# Designing a nanobody against a Saccharothrix histidine kinase-like protein

The target is a histidine kinase-like protein from Saccharothrix, possibly just one domain of it.

Target sequence: MYSERHPRDPARGHDTVVLVMEDHDCPPGPEVASWLRNRVDGRSDRDALRVGVVVGELLDNAWRHGGPPYVLELTTDAWTGTVTVRVRDHTPRHAARWRLGAGLLIVDGLVEQWGVVSAAANTTVWAKVRFDD

Starting nanobody, numbered sequentially along the chain: QVQLVESGGGLVQAGGSLRLSCAASGFTGSVWRMEWYRQAPGKEREGVALIRSEGHGTRYADSVKGRFTISRDNAKNTVYLQMNSLKPEDTAVYYCNVEVYSPTEEPPNYWGQGTQVTVSA

Structure prediction before any mutation:
């Protein structure tokens, strides 16, 4: 099982911000909420809420099924009007492990596309939110 | 392996028209979004038009709205860009880009080699 990063074209006018969470002692929460507020406060309340729900569900999945460090990335693409949420966890085994749960069903209903990229030492769940505004 | 081949570029007088084509081959799964970008000398590549899978709409750059029309032929995996009322500022190399649906990997960026469009005054 193997995955590779796909090239990003900088001419698409995108911006990526990253939050790394090194510890497993507490579920991700207030730090992530504060970080998100600073990255979505220029969006409609509905779009900000949708991004917040997607981030929360993907992080909960990573917390429950993977290990630290947890890496949250947000990539905004102004041309397509989308933000891609990526959450990576680090598992001790090379096989991907994830399950469609109630949280991922919620994500499936909120996003344009989502998927799972599995590598030997990590798993990334990505979701692409299309903005209404 | 995925290949994108653009065609239909050329030299045209201002006010004229061209139709670009991009034929996509070598992929598995369904095409979600097909796009045209352009790059003028000394400038960054910019989006021109996109078309999503059926029923999910199109988008155009403000500078081309009303003049350019994107369309697709799913049977041929081909996207078209009809360019009318061309202006010298439309001069650029035009590239197509295709996003396929893939739940087991991030959507890949596939780019063609480009086709030159030159609009003379």
């Amino acid at each position: 099982m193997y995955s590779e990063r796909h090239p990003r074209d900088p001419a698409r006018g995108h911006d990526t911000v990253v939050l790394v969470m090194e510890d497993h002692d507490c579920p991700p929460g207030p730090e992530v909420a504060s970080w998100l507020r600073n990255r979505v406060d220029g969006r409609s309340d509905r779009d900000a809420l949708r991004v917040g729900v997607v981030v929360g569900e993907l992080l909960d999945n990573a917390w429950r099924h993977g290990g630290p460090p947890y890496v949250l990335e947000l990539t905004t693409d102004a041309w397509t009007g989308t933000v891609t949420v990526r959450v990576r966890d680090h598992t001790p085994r090379h096989a991907a492990r994830w399950r469609l749960g109630a949280g991922l069903l919620i994500v499936d209903g909120l996003v344009e596309q989502w998927g799972v990229v599995s590598a030997a030492a990590n798993t990334t769940v990505w979701a692409k939110v299309r903005f209404d505004d | 392996q995925v290949q994108l081949v653009e065609s239909g570029g050329g030299l045209v007088q201002a006010g004229g028209s061209l139709r670009l084509s991009c034929a996509a081959s070598g992929f598995t799964g369904s095409v979600w979004r097909m796009e045209w970008y352009r790059q003028a000398p000394g400038k960054e590549r910019e989006g021109v038009a996109l078309i999503r899978s059926e029923g999910h709409g199109t988008r155009y750059a403000d500078s081309v709205k009303g003049r350019f029309t994107i369309s697709r032929d799913n049977a041929k995996n081909t996207v078209y860009l009809q360019m009318n009322s061309l202006k010298p500022e439309d001069t650029a190399v035009y590239y197509c880009n295709v996003e396929v649906y893939s739940p087991t990997e991030e959507p890949p960026n596939y780019w063609g080699q480009g086709t030159q469009v030159t609009v003379s005054a």

Every structure and binding effect here is inferred by computation, not observed.

## Candidate 1: L50->F + E105->S

If L50->F + E105->S is tested, it should come out behind the starting design. The binder's L50, in CDR2, rests against target W79 and T80, while its E105, in CDR3, grazes target V116, V117 and W126. The variant has no reliable pose. Phenylalanine may crowd W79, but either substitution could be responsible.

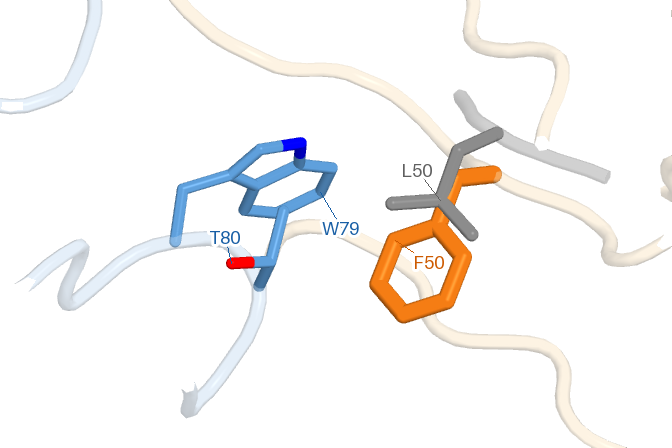
L50->F beside target W79 and T80, with the old side chain gray, the new one orange and target residues blue. In every panel, a dashed line is a polar contact in that particular model; only those that persist from model to model count as bonds in the text.

## Candidate 2: A49->P + P108->A

Honestly, A49->P + P108->A looks like a step backward in the prediction. Framework A49 only brushes target W79, and CDR3's P108 has no consistent contact, yet the variant cannot be placed confidently. Moving prolines may disturb the binder's own backbone.

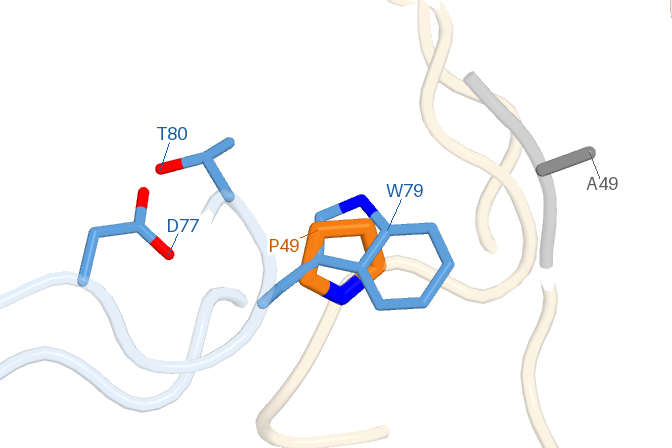
A49->P overlaid on the earlier pose, with target D77, W79 and T80.

## Candidate 3: E105->P

According to the prediction, E105->P makes the binder worse at holding the target. The glutamate's contacts are light, but this substitution alone leaves the pose uncertain. Proline restricts the backbone and removes its amide hydrogen, which may not suit CDR3 here.

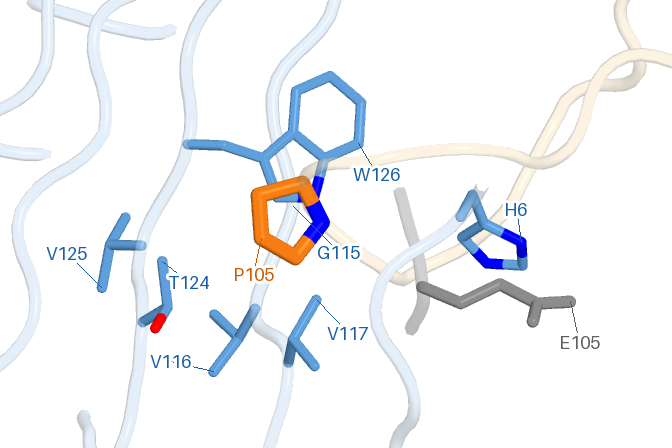
E105->P overlaid on the earlier pose, near target V116, V117 and W126.

## Candidate 4: S102->R

With S102->R, the predicted association seems to improve, giving a new incumbent. In CDR3, the serine skims target Q113 and W126, and the arginine skims only W126. The benefit may be indirect: binder Y101 now packs against W126, and E105 hydrogen-bonds to it through the backbone. Binder E99 also loses an unfavorable approach to target E112, though binder A61 stops packing against W79.

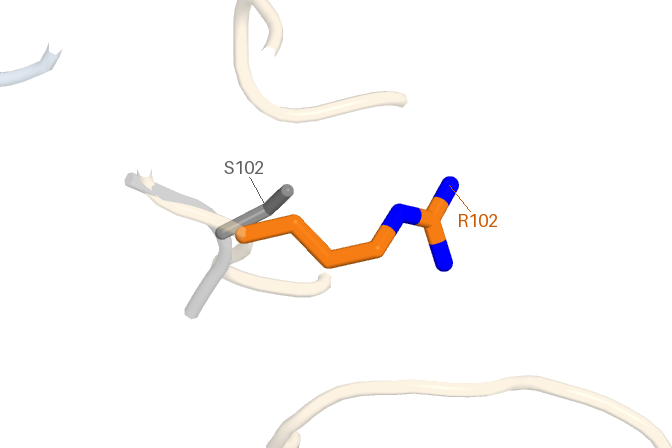
S102->R, with no target residue close enough to draw.

## Candidate 5: P103->F + N109->H

If tested, P103->F + N109->H should beat the incumbent, so both CDR3 substitutions carry forward. F103 keeps the proline's backbone hydrogen bond with target V116 and adds packing along the W114, G115 and V116 strand. H109 trades a hydrogen bond to target R12 for glancing contacts, while binder Y37 gains packing against R12. The broad aromatic ring is a plausible source of the gain, though it is not isolated here.

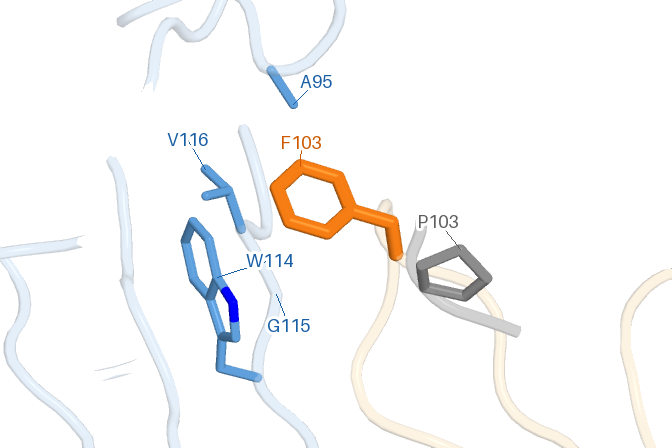
P103->F with target A95, W114, G115 and V116.

## Candidate 6: S53->R + P108->E

The modelled S53->R + P108->E mutant looks like an improvement and becomes the incumbent. Neither position 53 in CDR2 nor 108 in CDR3 holds a consistent target contact before or after, so the contacts leave this gain unexplained.

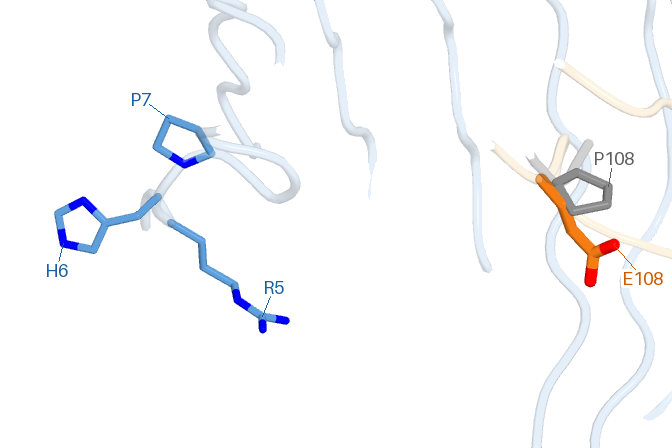
P108->E with target R5, H6 and P7.

## Candidate 7: T104->N + H109->W

The prediction says T104->N + H109->W makes the binder much worse at holding the target. N104 replaces light contacts with a hydrogen bond to the backbone of target S118. W109 leans on target R5, dropping the hydrogen bond to R12 that H109 makes in this comparison. Meanwhile, binder F103 loses its packing on W114 and G115, and binder R52 its packing on E112. The new contacts may come at the cost of CDR3's fit.

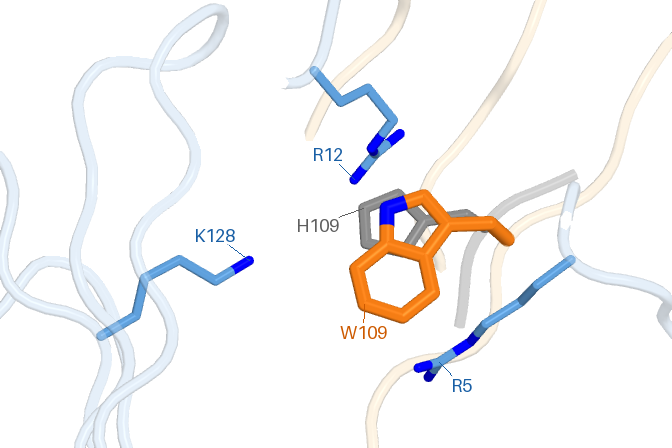
H109->W with target R5, R12 and K128.

## Candidate 8: F103->P + E106->D

With F103->P + E106->D, the computed association seems to deteriorate sharply. Proline preserves the backbone bond to target V116 but gives up the packing along that strand. In CDR3, the shorter D106 keeps the salt bridge to target R86 but no longer packs against R86 or W126. Binder R52's packing on E112 also goes. Retaining the polar links is apparently not enough.

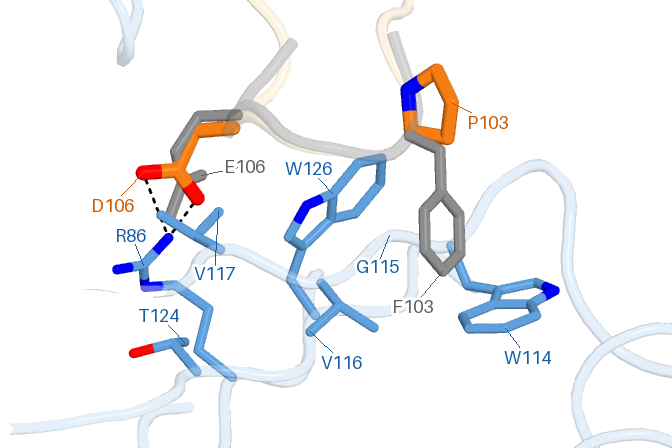
F103->P and E106->D with target R86, W114, V116 and W126.

## Candidate 9: L50->V + T104->M

If L50->V + T104->M is tested, it should fall far behind the incumbent. Binder L50 sits against target W79 and T80, and T104 lightly touches target A95, V116 and V117. No dependable pose emerges for the variant. Valine may lack leucine's reach, or methionine may disrupt CDR3.

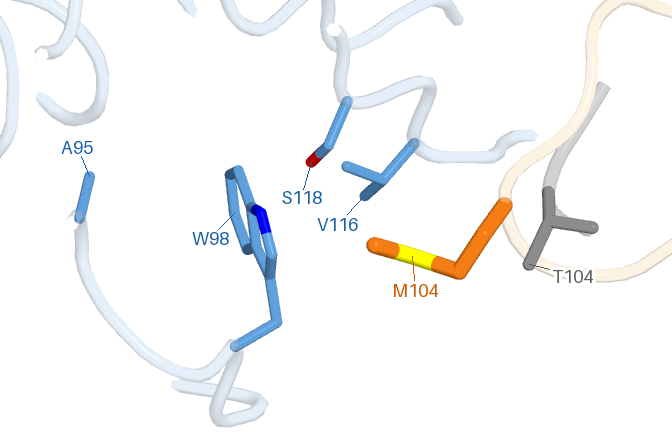
T104->M with target A95, W98, V116 and S118.

## Candidate 10: N97->S + V100->T

N97->S + V100->T looks like a predicted step forward, and this CDR3 pair joins the incumbent. S97 loses the asparagine's faint contact with target R12, and position 100 has no regular contact either way. Binder R52 also stops packing against target E112. Nothing in these contacts accounts for the improvement.

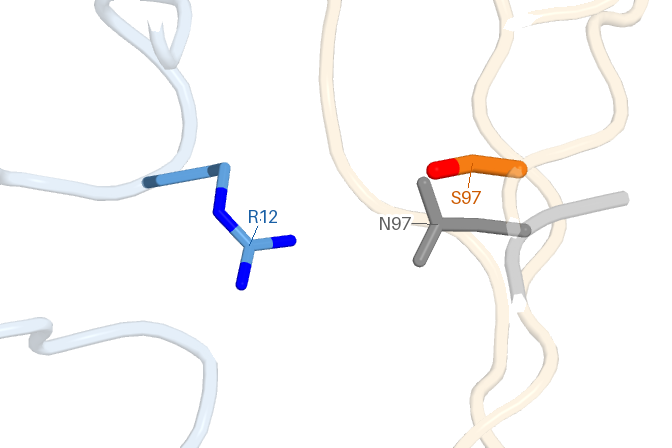
N97->S with target R12.

## Candidate 11: G47->N + P107->D

According to the prediction, G47->N + P107->D greatly weakens the binder's hold. Framework N47 presses against target W79, which glycine only grazes, but binder E35 loses its hydrogen bond to W79 and Y37 its packing there. In CDR3, D107 swaps proline's packing on target W126 for a salt bridge to K128. The added contacts seem poor compensation for disturbing both tryptophans.

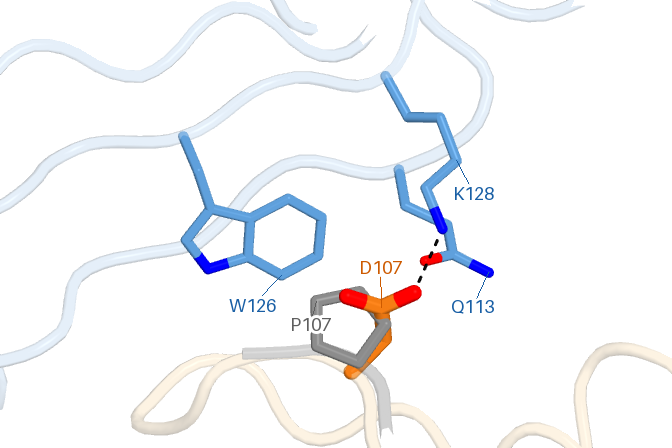
P107->D with target Q113, W126 and K128.

## Candidate 12: E108->Y + H109->N

With E108->Y + H109->N, the modelled association seems to hold, and the incumbent stays. By now, binder E108 packs against target R5 and forms a salt bridge with it, while H109 brushes R5, H6 and R12. Neither replacement keeps a stable contact, suggesting that these interactions are dispensable.

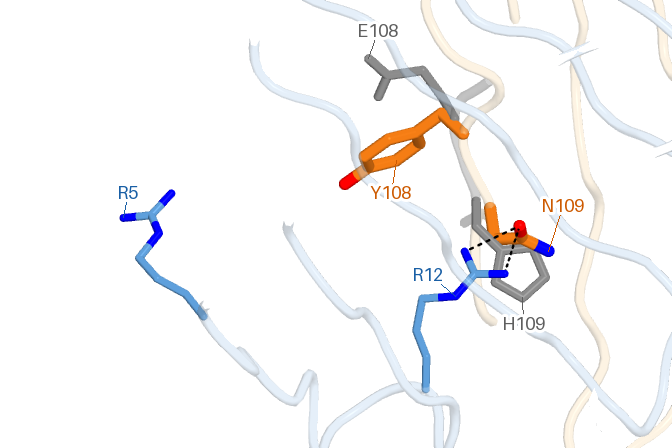
E108->Y and H109->N with target R5 and R12.

## Candidate 13: L50->A + Y101->K

Put to the test, L50->A + Y101->K should trail the incumbent by a wide margin. Binder L50 covers target W79 and T80, while Y101 packs against target Q113 and W126 and hydrogen-bonds to the W114 backbone. The variant's pose is unreliable. Both substitutions remove well-placed packing groups, so either could matter.

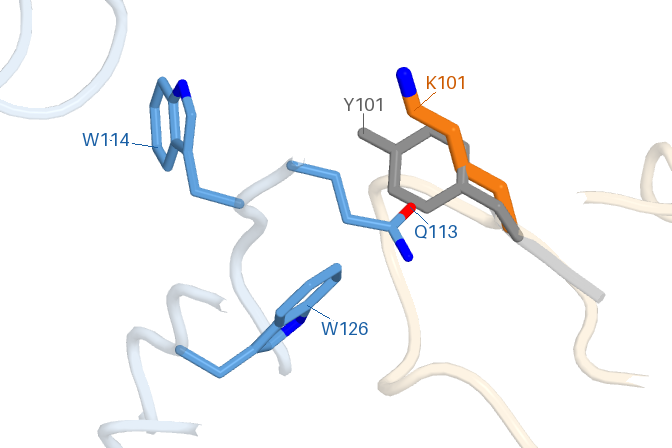
Y101->K with target Q113, W114 and W126.

## Candidate 14: V48->W + Y110->Q

Honestly, V48->W + Y110->Q looks like a large predicted setback. Framework V48 scarcely reaches target W79, and CDR3's Y110 lies against target R5. The variant finds no convincing pose. Tryptophan may strain the framework, and glutamine lacks the flat ring that suits an arginine neighbor.

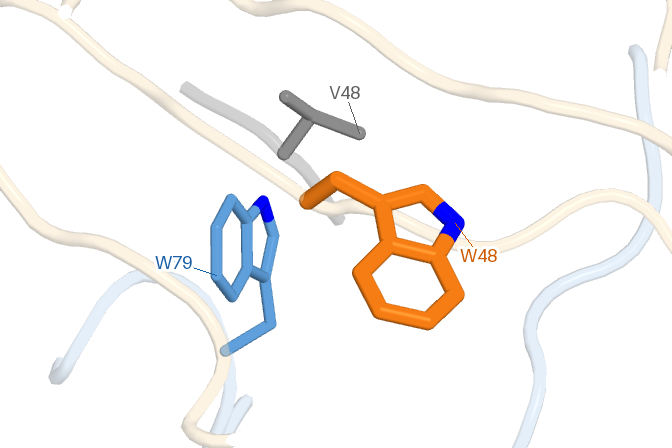
V48->W with target W79.

## Candidate 15: F103->L + E106->D

In the prediction, F103->L + E106->D leaves the binder far worse at holding the target. Leucine retains the backbone bond to target V116 and packs against W114, but no longer covers G115 or V116. D106 again keeps the R86 salt bridge without the packing, and binder E35 loses its bond to W79. Reduced coverage may explain the drop, though neither substitution is isolated.

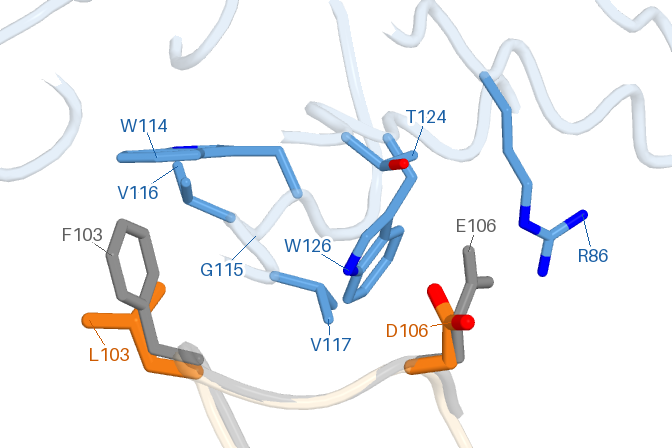
F103->L and E106->D with target R86, W114, V116 and W126.

## Candidate 16: F103->E

With F103->E, the predicted association seems to deteriorate severely. The backbone bond to target V116 survives, but the packing along W114, G115 and V116 disappears. This lone substitution is the clearest evidence that the side chain matters: a charged group seems a poor cover for this largely nonpolar stretch.

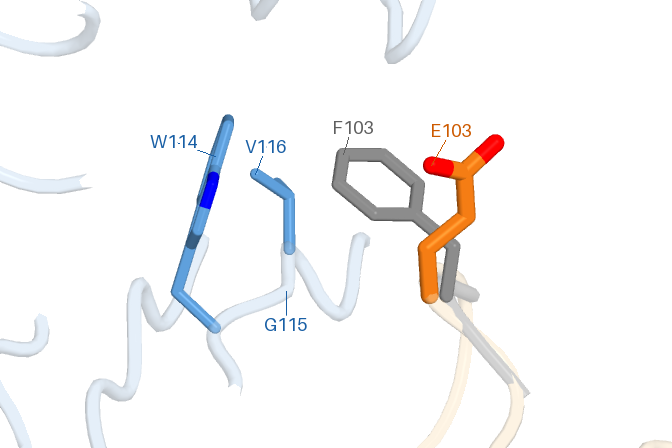
F103->E with target W114, G115 and V116.

## The best design and what the target wants

Candidate 10 is the overall best, carrying S53->R + N97->S + V100->T + S102->R + P103->F + P108->E + N109->H. It is predicted to bind far better than the start, with a confidently modelled interface.

Final sequence: QVQLVESGGGLVQAGGSLRLSCAASGFTGSVWRMEWYRQAPGKEREGVALIRREGHGTRYADSVKGRFTISRDNAKNTVYLQMNSLKPEDTAVYYCSVETYRFTEEPEHYWGQGTQVTVSA

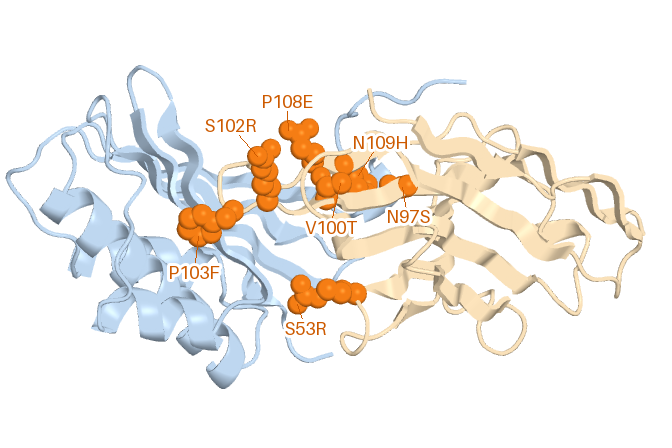
The final complex, with the target pale blue, the binder pale orange and side chains that differ from the start as orange spheres.

The predictions favor a CDR3 that pairs with the backbone of target V116 and covers the neighboring strands. Phenylalanine is the best residue tried at binder position 103, with Y101 and P107 packing against target W126. Arginine is favored at 102, apparently indirectly.

Around target W79, the favored arrangement keeps binder L50 and Y37 for packing and E35 for a hydrogen bond. Binder E106 pairs with target R86, E99 with K128, and R52 with E112, although none of these salt bridges is tested alone. Binder positions 108 and 109 appear more forgiving.

The clearest things to avoid are glutamate at 103 and proline at 105. Replacing L50, altering framework positions 47 to 49 and shortening E106 also fare poorly, but only ever alongside other substitutions. Throughout, the predictions favor preserving existing packing over trading it for a new hydrogen bond or salt bridge.